Target, 2-amino-4-hydroxy-6-hydroxymethyldihydropteridine pyrophosphokinase from Bacteroides: MKKCVVCIGSNYNRKESLAFARRKLMELFSPVCFSVEQETLPVNIKNRSLFSNQVAVFFSELKEEEVKVELRKIEEAAGRSFENNKKGIIVLDIDLLLFHHRILKPEDMKREYILKGIEEIMNSETYRML

Starting binder, a 76-residue minibinder: NELSPEDRREIRILERLLADDDEDEGGEAARELREAKRFFRRAYRDFQRRAANARDRREAMEILRAMVAAWRLLLQ

The site on the target combines a loop running from His100 to Ile103, a helical surface that includes Leu115, Ile118 and Met122, and strand residues such as Lys3 and Val57. Helix 2 of the binder lies against the loop, while helix 3 follows the helical surface and ends near target Lys3. All structures and outcomes described here are computational predictions, untested by experiment.

## Design 1: Ala29Glu

With Ala29Glu in the starting binder, the modelled interaction gets stronger. The alanine, in helix 2, only grazes target His101, whereas the glutamate forms a salt bridge with target Lys2 and both hydrogen-bonds to and rests against His100. A longer, acidic side chain appears to reach polar partners that a methyl group cannot. This design becomes the running best.

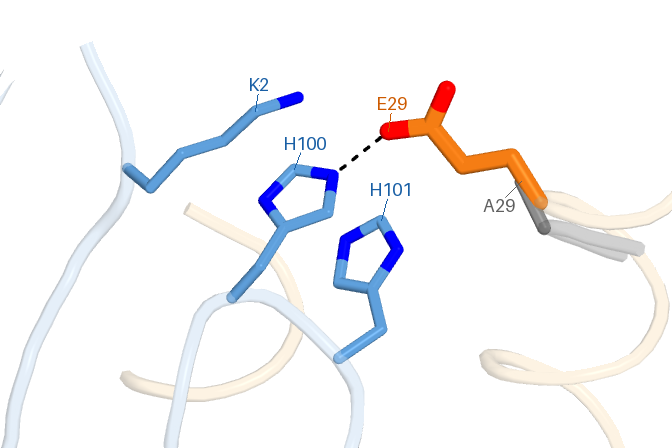
Ala29Glu beside target Lys2, His100 and His101, with the old side chain in gray, the new one in orange and target residues in blue. Throughout, dashed lines are the polar contacts of just the one model drawn; the text goes by what most predictions agree on, which may be fewer bonds.

## Design 2: Ala36Gln and Leu74Met

Ala36Gln with Leu74Met makes the modelled interaction much weaker. Binder residue 36 leaves target Ile103 for His101, hydrogen-bonding to its backbone. Residue 74 trades a backbone hydrogen bond to target Lys3 for one to His101 and now touches Leu98 and Ile103. Binder Leu33 and Phe40 lose their packing on the loop, suggesting that the pair disturbs its fit. Neither substitution is kept.

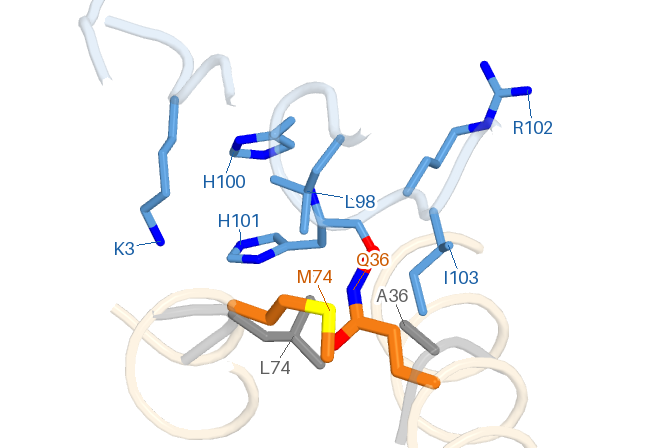
Ala36Gln and Leu74Met with target Lys3, Leu98 and the His100 to Ile103 loop.

## Design 3: Leu33Gln and Ala70Ile

The modelled interaction weakens greatly with Leu33Gln and Ala70Ile. Binder Leu33 lies against target His101, which the polar glutamine hardly reaches. In helix 3, Ile70 adds target Leu115 to the alanine's contact with Ile118, but binder Ala36, Ala66 and Leu73 each give up some packing. Lost nonpolar cover, crowding at position 70, or both could be responsible. The running best stands.

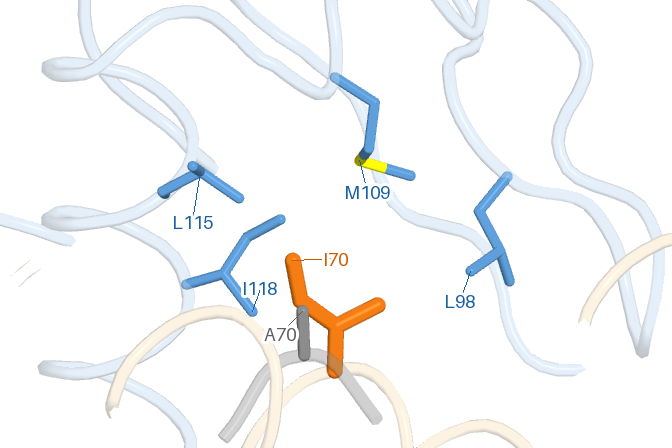
Ala70Ile among target Leu98, Met109, Leu115 and Ile118.

## Design 4: Glu29Gly and Ala66Glu

Combining Glu29Gly and Ala66Glu leaves the modelled interaction far weaker. Glycine forfeits the bonds to target Lys2 and His100 and is a poor helix former. Binder Ala66 sits on target Leu115 and Glu119; glutamate also reaches Lys116 but brings its negative charge close to that of Glu119. Either change could be costly, and both are discarded.

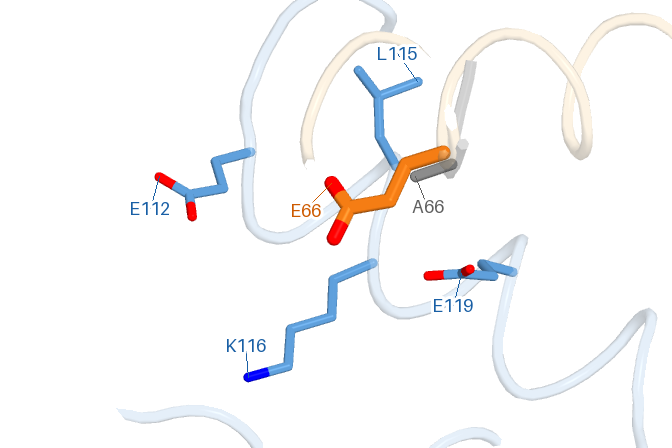
Ala66Glu near target Glu112, Leu115, Lys116 and Glu119.

## Design 5: Phe39Ile and Ala66Tyr

Phe39Ile and Ala66Tyr together weaken the modelled interaction. Binder Phe39 spans target Ile103, Pro106, Met109 and Lys110, while the smaller isoleucine retains only Ile103 and Pro106. Tyr66 spreads onto target Glu112 and Lys116, and the salt bridge from binder Glu62 to Lys116 disappears. The tyrosine's wider reach does not seem to offset these losses, and the pair is dropped.

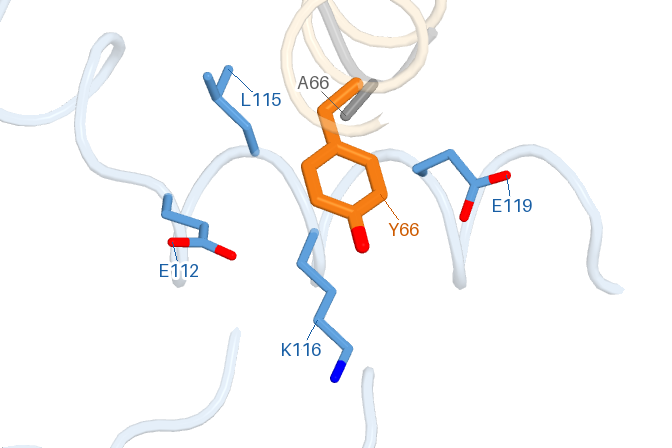
Ala66Tyr with target Glu112, Leu115, Lys116 and Glu119.

## Design 6: Ala70Val

Ala70Val alone gives a weaker modelled interaction. Like the isoleucine tried here, valine touches target Leu115 as well as Ile118, and neighbouring binder Leu73 now loses its hold on Ile118. Both replacements branch close to the backbone, which probably suits this closely fitted helical position less well than alanine. Ala70 stays.

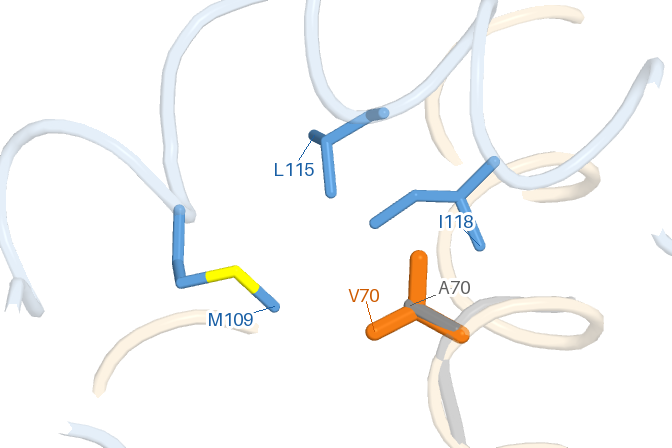
Ala70Val beside target Met109, Leu115 and Ile118.

## Design 7: Leu64Val

With Leu64Val, the modelled interaction is weaker. Neither side chain at this helix 3 position makes a lasting contact with the target, so the contacts do not explain the result. Valine's lower helix propensity is one possible cause. Leucine is retained.

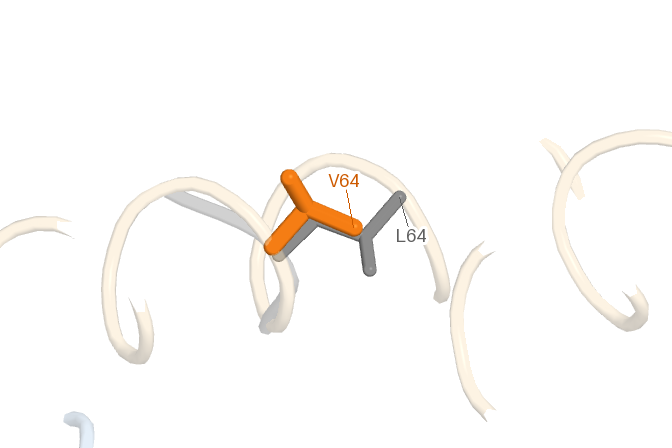
Leu64Val, with no target residue near enough to be drawn.

## Design 8: Leu33Phe and Ala66Met

Introducing Leu33Phe and Ala66Met weakens the modelled interaction. Phe33 rests on target His101 as leucine does. Met66 extends to target Glu112 and Lys116, while binder Glu62, Ile63 and Ala70 lose their respective contacts with Lys116, Glu112 and Ile118. Bulk at position 66 may displace its neighbours, although the phenylalanine could also contribute. Neither is carried forward.

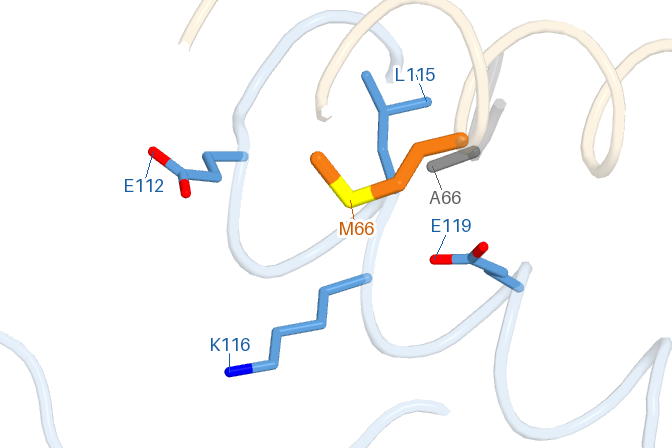
Ala66Met against target Glu112, Leu115, Lys116 and Glu119.

## Design 9: Leu33Tyr and Ala69Asp

A much weaker modelled interaction follows from Leu33Tyr and Ala69Asp. Tyr33 preserves the contact with target His101 without finding a new partner. Binder residue 69 still lies against target Glu119, but now sets one carboxylate beside another. Repulsion is a plausible cause, though it is not tested apart from the tyrosine. The running best is unchanged.

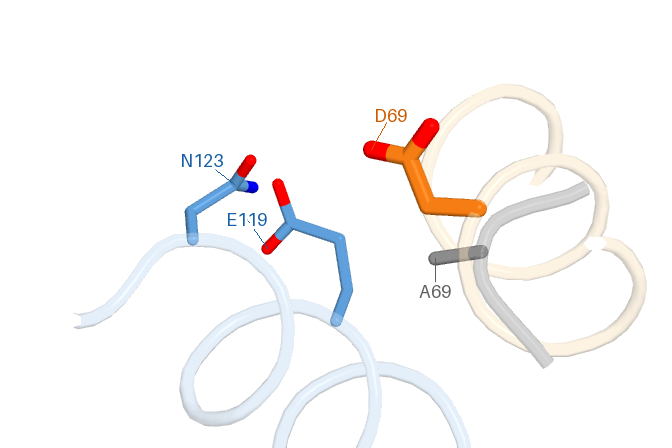
Ala69Asp near target Glu119 and Asn123.

## Design 10: Glu32Ala and Ile63Pro

The modelled interaction gets weaker with Glu32Ala and Ile63Pro. Ala32 touches target Arg102 but cannot reproduce the glutamate's salt bridge to it. Pro63 gives up the isoleucine's packing on target Glu112 and Lys116 and, lacking a backbone amide hydrogen, may distort helix 3. Both substitutions are set aside.

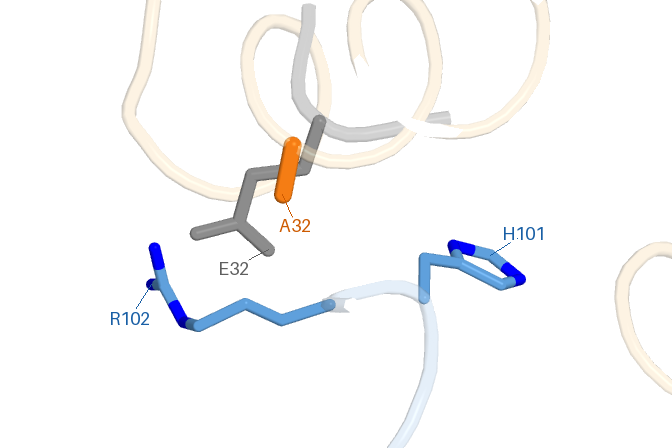
Glu32Ala beside target His101 and Arg102.

## Design 11: Met67Val and Arg72Leu

Met67Val with Arg72Leu makes the modelled interaction stronger. Binder Val67 has less contact with target Leu115 than methionine does, and residue 72 only brushes Met122 before and after. The gain may be indirect: binder Phe47, in helix 2, now settles on target Glu112 and Leu115, perhaps using room the methionine vacates. Neither substitution can be credited separately, and both enter the running best.

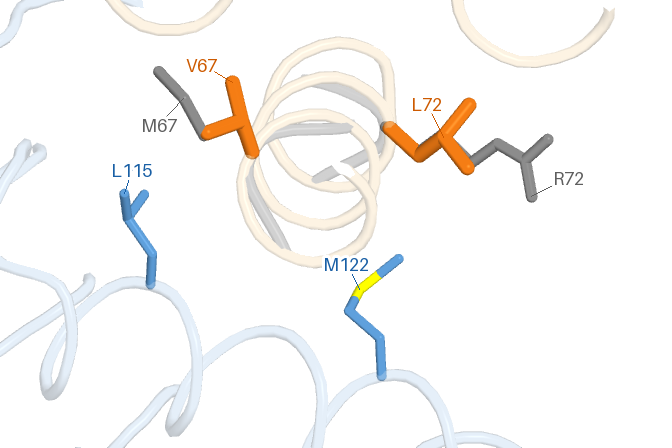
Met67Val and Arg72Leu with target Leu115 and Met122.

## Design 12: Glu62Leu and Ile63Asp

Glu62Leu and Ile63Asp weaken the modelled interaction sharply. The salt bridge from binder residue 62 to target Lys116 goes, as does the packing of residue 63 on Glu112 and Leu115, and neither new side chain holds a target contact. Aspartate is probably ill suited to a spot between an acid and a leucine. The pair is not adopted.

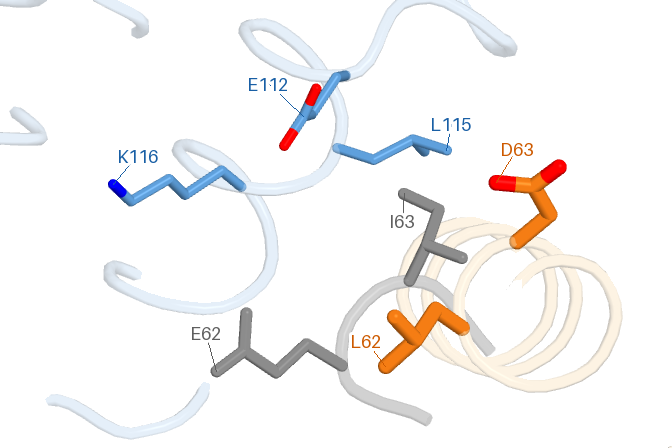
Glu62Leu and Ile63Asp with target Glu112, Leu115 and Lys116.

## Design 13: Ala66Leu

On its own, Ala66Leu makes the modelled interaction far weaker. Despite its greater size, leucine loses the alanine's contact with target Leu115, keeping Lys116 and Glu119. Together with the glutamate, tyrosine and methionine designs, this suggests that a small side chain here lets helix 3 sit close to the target. Ala66 remains.

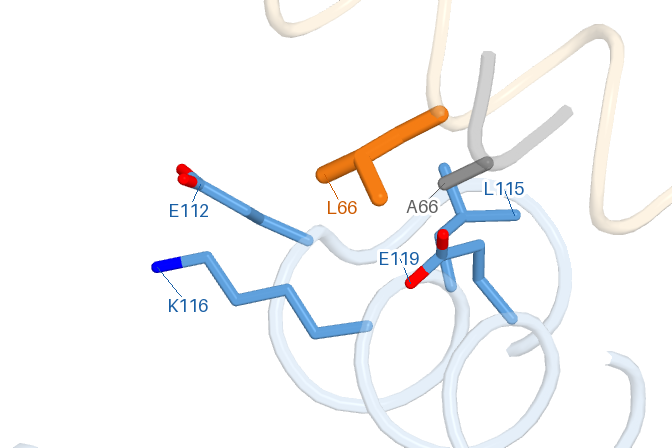
Ala66Leu beside target Glu112, Leu115, Lys116 and Glu119.

## Design 14: Phe47Ala and Leu73Ile

With Phe47Ala and Leu73Ile, the modelled interaction becomes much weaker. Removing the ring at binder position 47 abolishes its packing on target Glu112 and Leu115. Ile73 keeps the leucine's partners, target Lys3, Val57, Ile118, Met122 and Tyr127. The missing ring is the more visible loss, but the altered shape at 73 may matter too. Both are discarded.

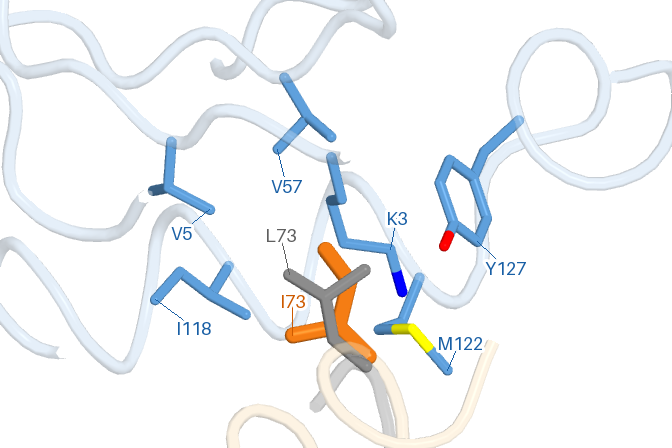
Leu73Ile among target Lys3, Val5, Val57, Ile118, Met122 and Tyr127.

## Design 15: Phe40Leu and Glu62Arg

The modelled interaction gets stronger with Phe40Leu and Glu62Arg. Binder Leu40 keeps target Ile103 but releases Met109, and Arg62 has no stable target contact in place of the salt bridge to Lys116. Elsewhere, binder Glu29, Phe47 and Val67 gain packing on target His101, Lys110 and Leu115, respectively, while other contacts lapse. The helices may seat better, but the contacts give no clear explanation. The pair joins the running best.

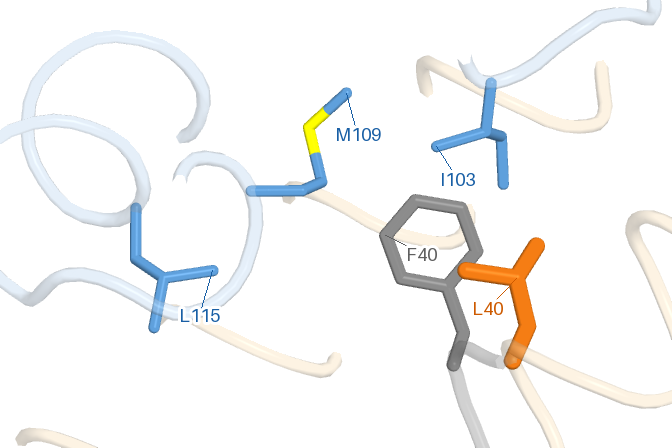
Phe40Leu near target Ile103, Met109 and Leu115.

## Design 16: Glu32Asp and Leu73Ile

Pairing Glu32Asp with Leu73Ile greatly weakens the modelled interaction, even though binder Asp32 forms a salt bridge with target Arg102. Ile73 gains packing on target Lys3 but loses Ile121, and binder Phe47, Ala66 and Val67 all come away from Leu115. Both designs containing Ile73 fare poorly, hinting that leucine's shape fits better, though neither isolates it. The running best is retained.

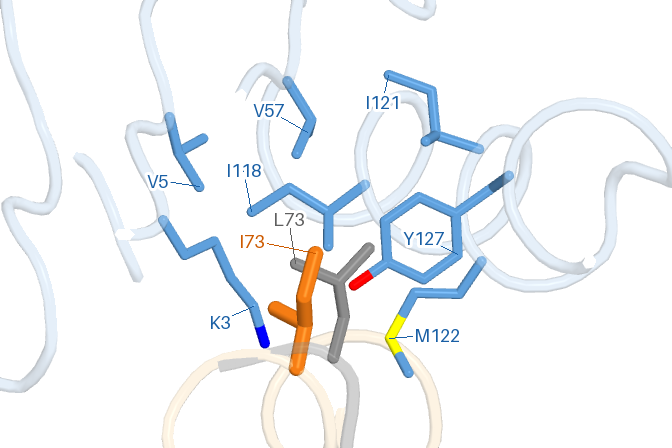
Leu73Ile with target Lys3, Val57, Ile118, Ile121, Met122 and Tyr127.

## Design 17: Gln76Asp

Gln76Asp makes the modelled interaction far weaker. The binder's terminal glutamine only skims target Lys3 and Met122, yet with aspartate the binder cannot be placed on the target reliably. No contacts can therefore be trusted to explain the result, and glutamine is kept.

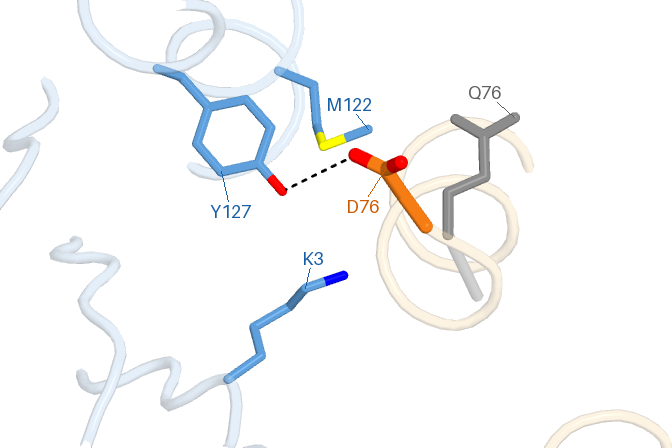
Gln76Asp with target Lys3, Met122 and Tyr127.

## The resulting binder

Design 15 is the best overall, carrying Ala29Glu, Phe40Leu, Glu62Arg, Met67Val and Arg72Leu. Its modelled interaction is much stronger than that of the starting binder, and its interface is predicted with confidence.

Final sequence: NELSPEDRREIRILERLLADDDEDEGGEEARELREAKRFLRRAYRDFQRRAANARDRREAMRILRAVVAAWLLLLQ

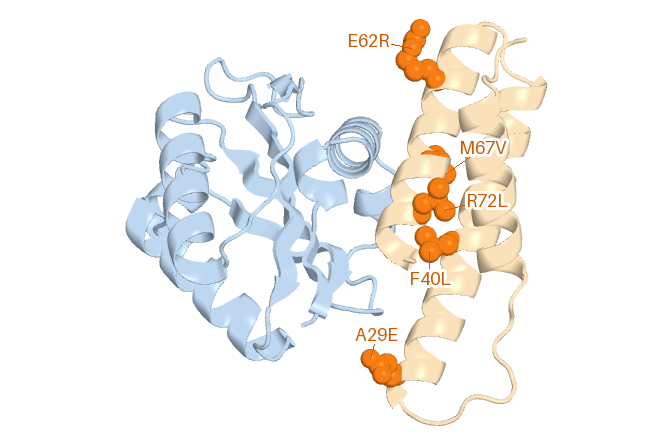
The whole final complex, with the target in pale blue, the binder in pale orange and side chains that differ from the start as orange spheres.

## What the predictions favor

Along binder helix 2, the predictions favor glutamate at 29 to hydrogen-bond with target His100, Glu32 against Arg102, and Leu33 against His101. Ala36, Phe39 and Leu40 provide nonpolar cover for target Ile103, with the rings of Phe39 and Phe47 extending the interface to Pro106, Lys110 and Leu115. Of these choices, only Glu29 is tested alone.

Along helix 3, they favor a close, largely nonpolar fit. Binder Ile63 meets target Glu112, Val67 and Trp71 cover Leu115, and Leu74 touches Leu98 and Met109. Binder Leu73 nests among target Val57, Ile118, Ile121, Met122 and Tyr127, with its backbone bonded to Lys3. Alanine is preferred at 66 and 70, where added bulk does not pay even when it reaches more of the target. The salt bridge to target Lys116 appears dispensable.

The predictions argue against valine at 64 and aspartate at 76. On the less direct evidence of paired substitutions, they also disfavor acidic side chains facing target Glu112 or Glu119, proline within helix 3, isoleucine at 73, and removal of the rings at 39 and 47.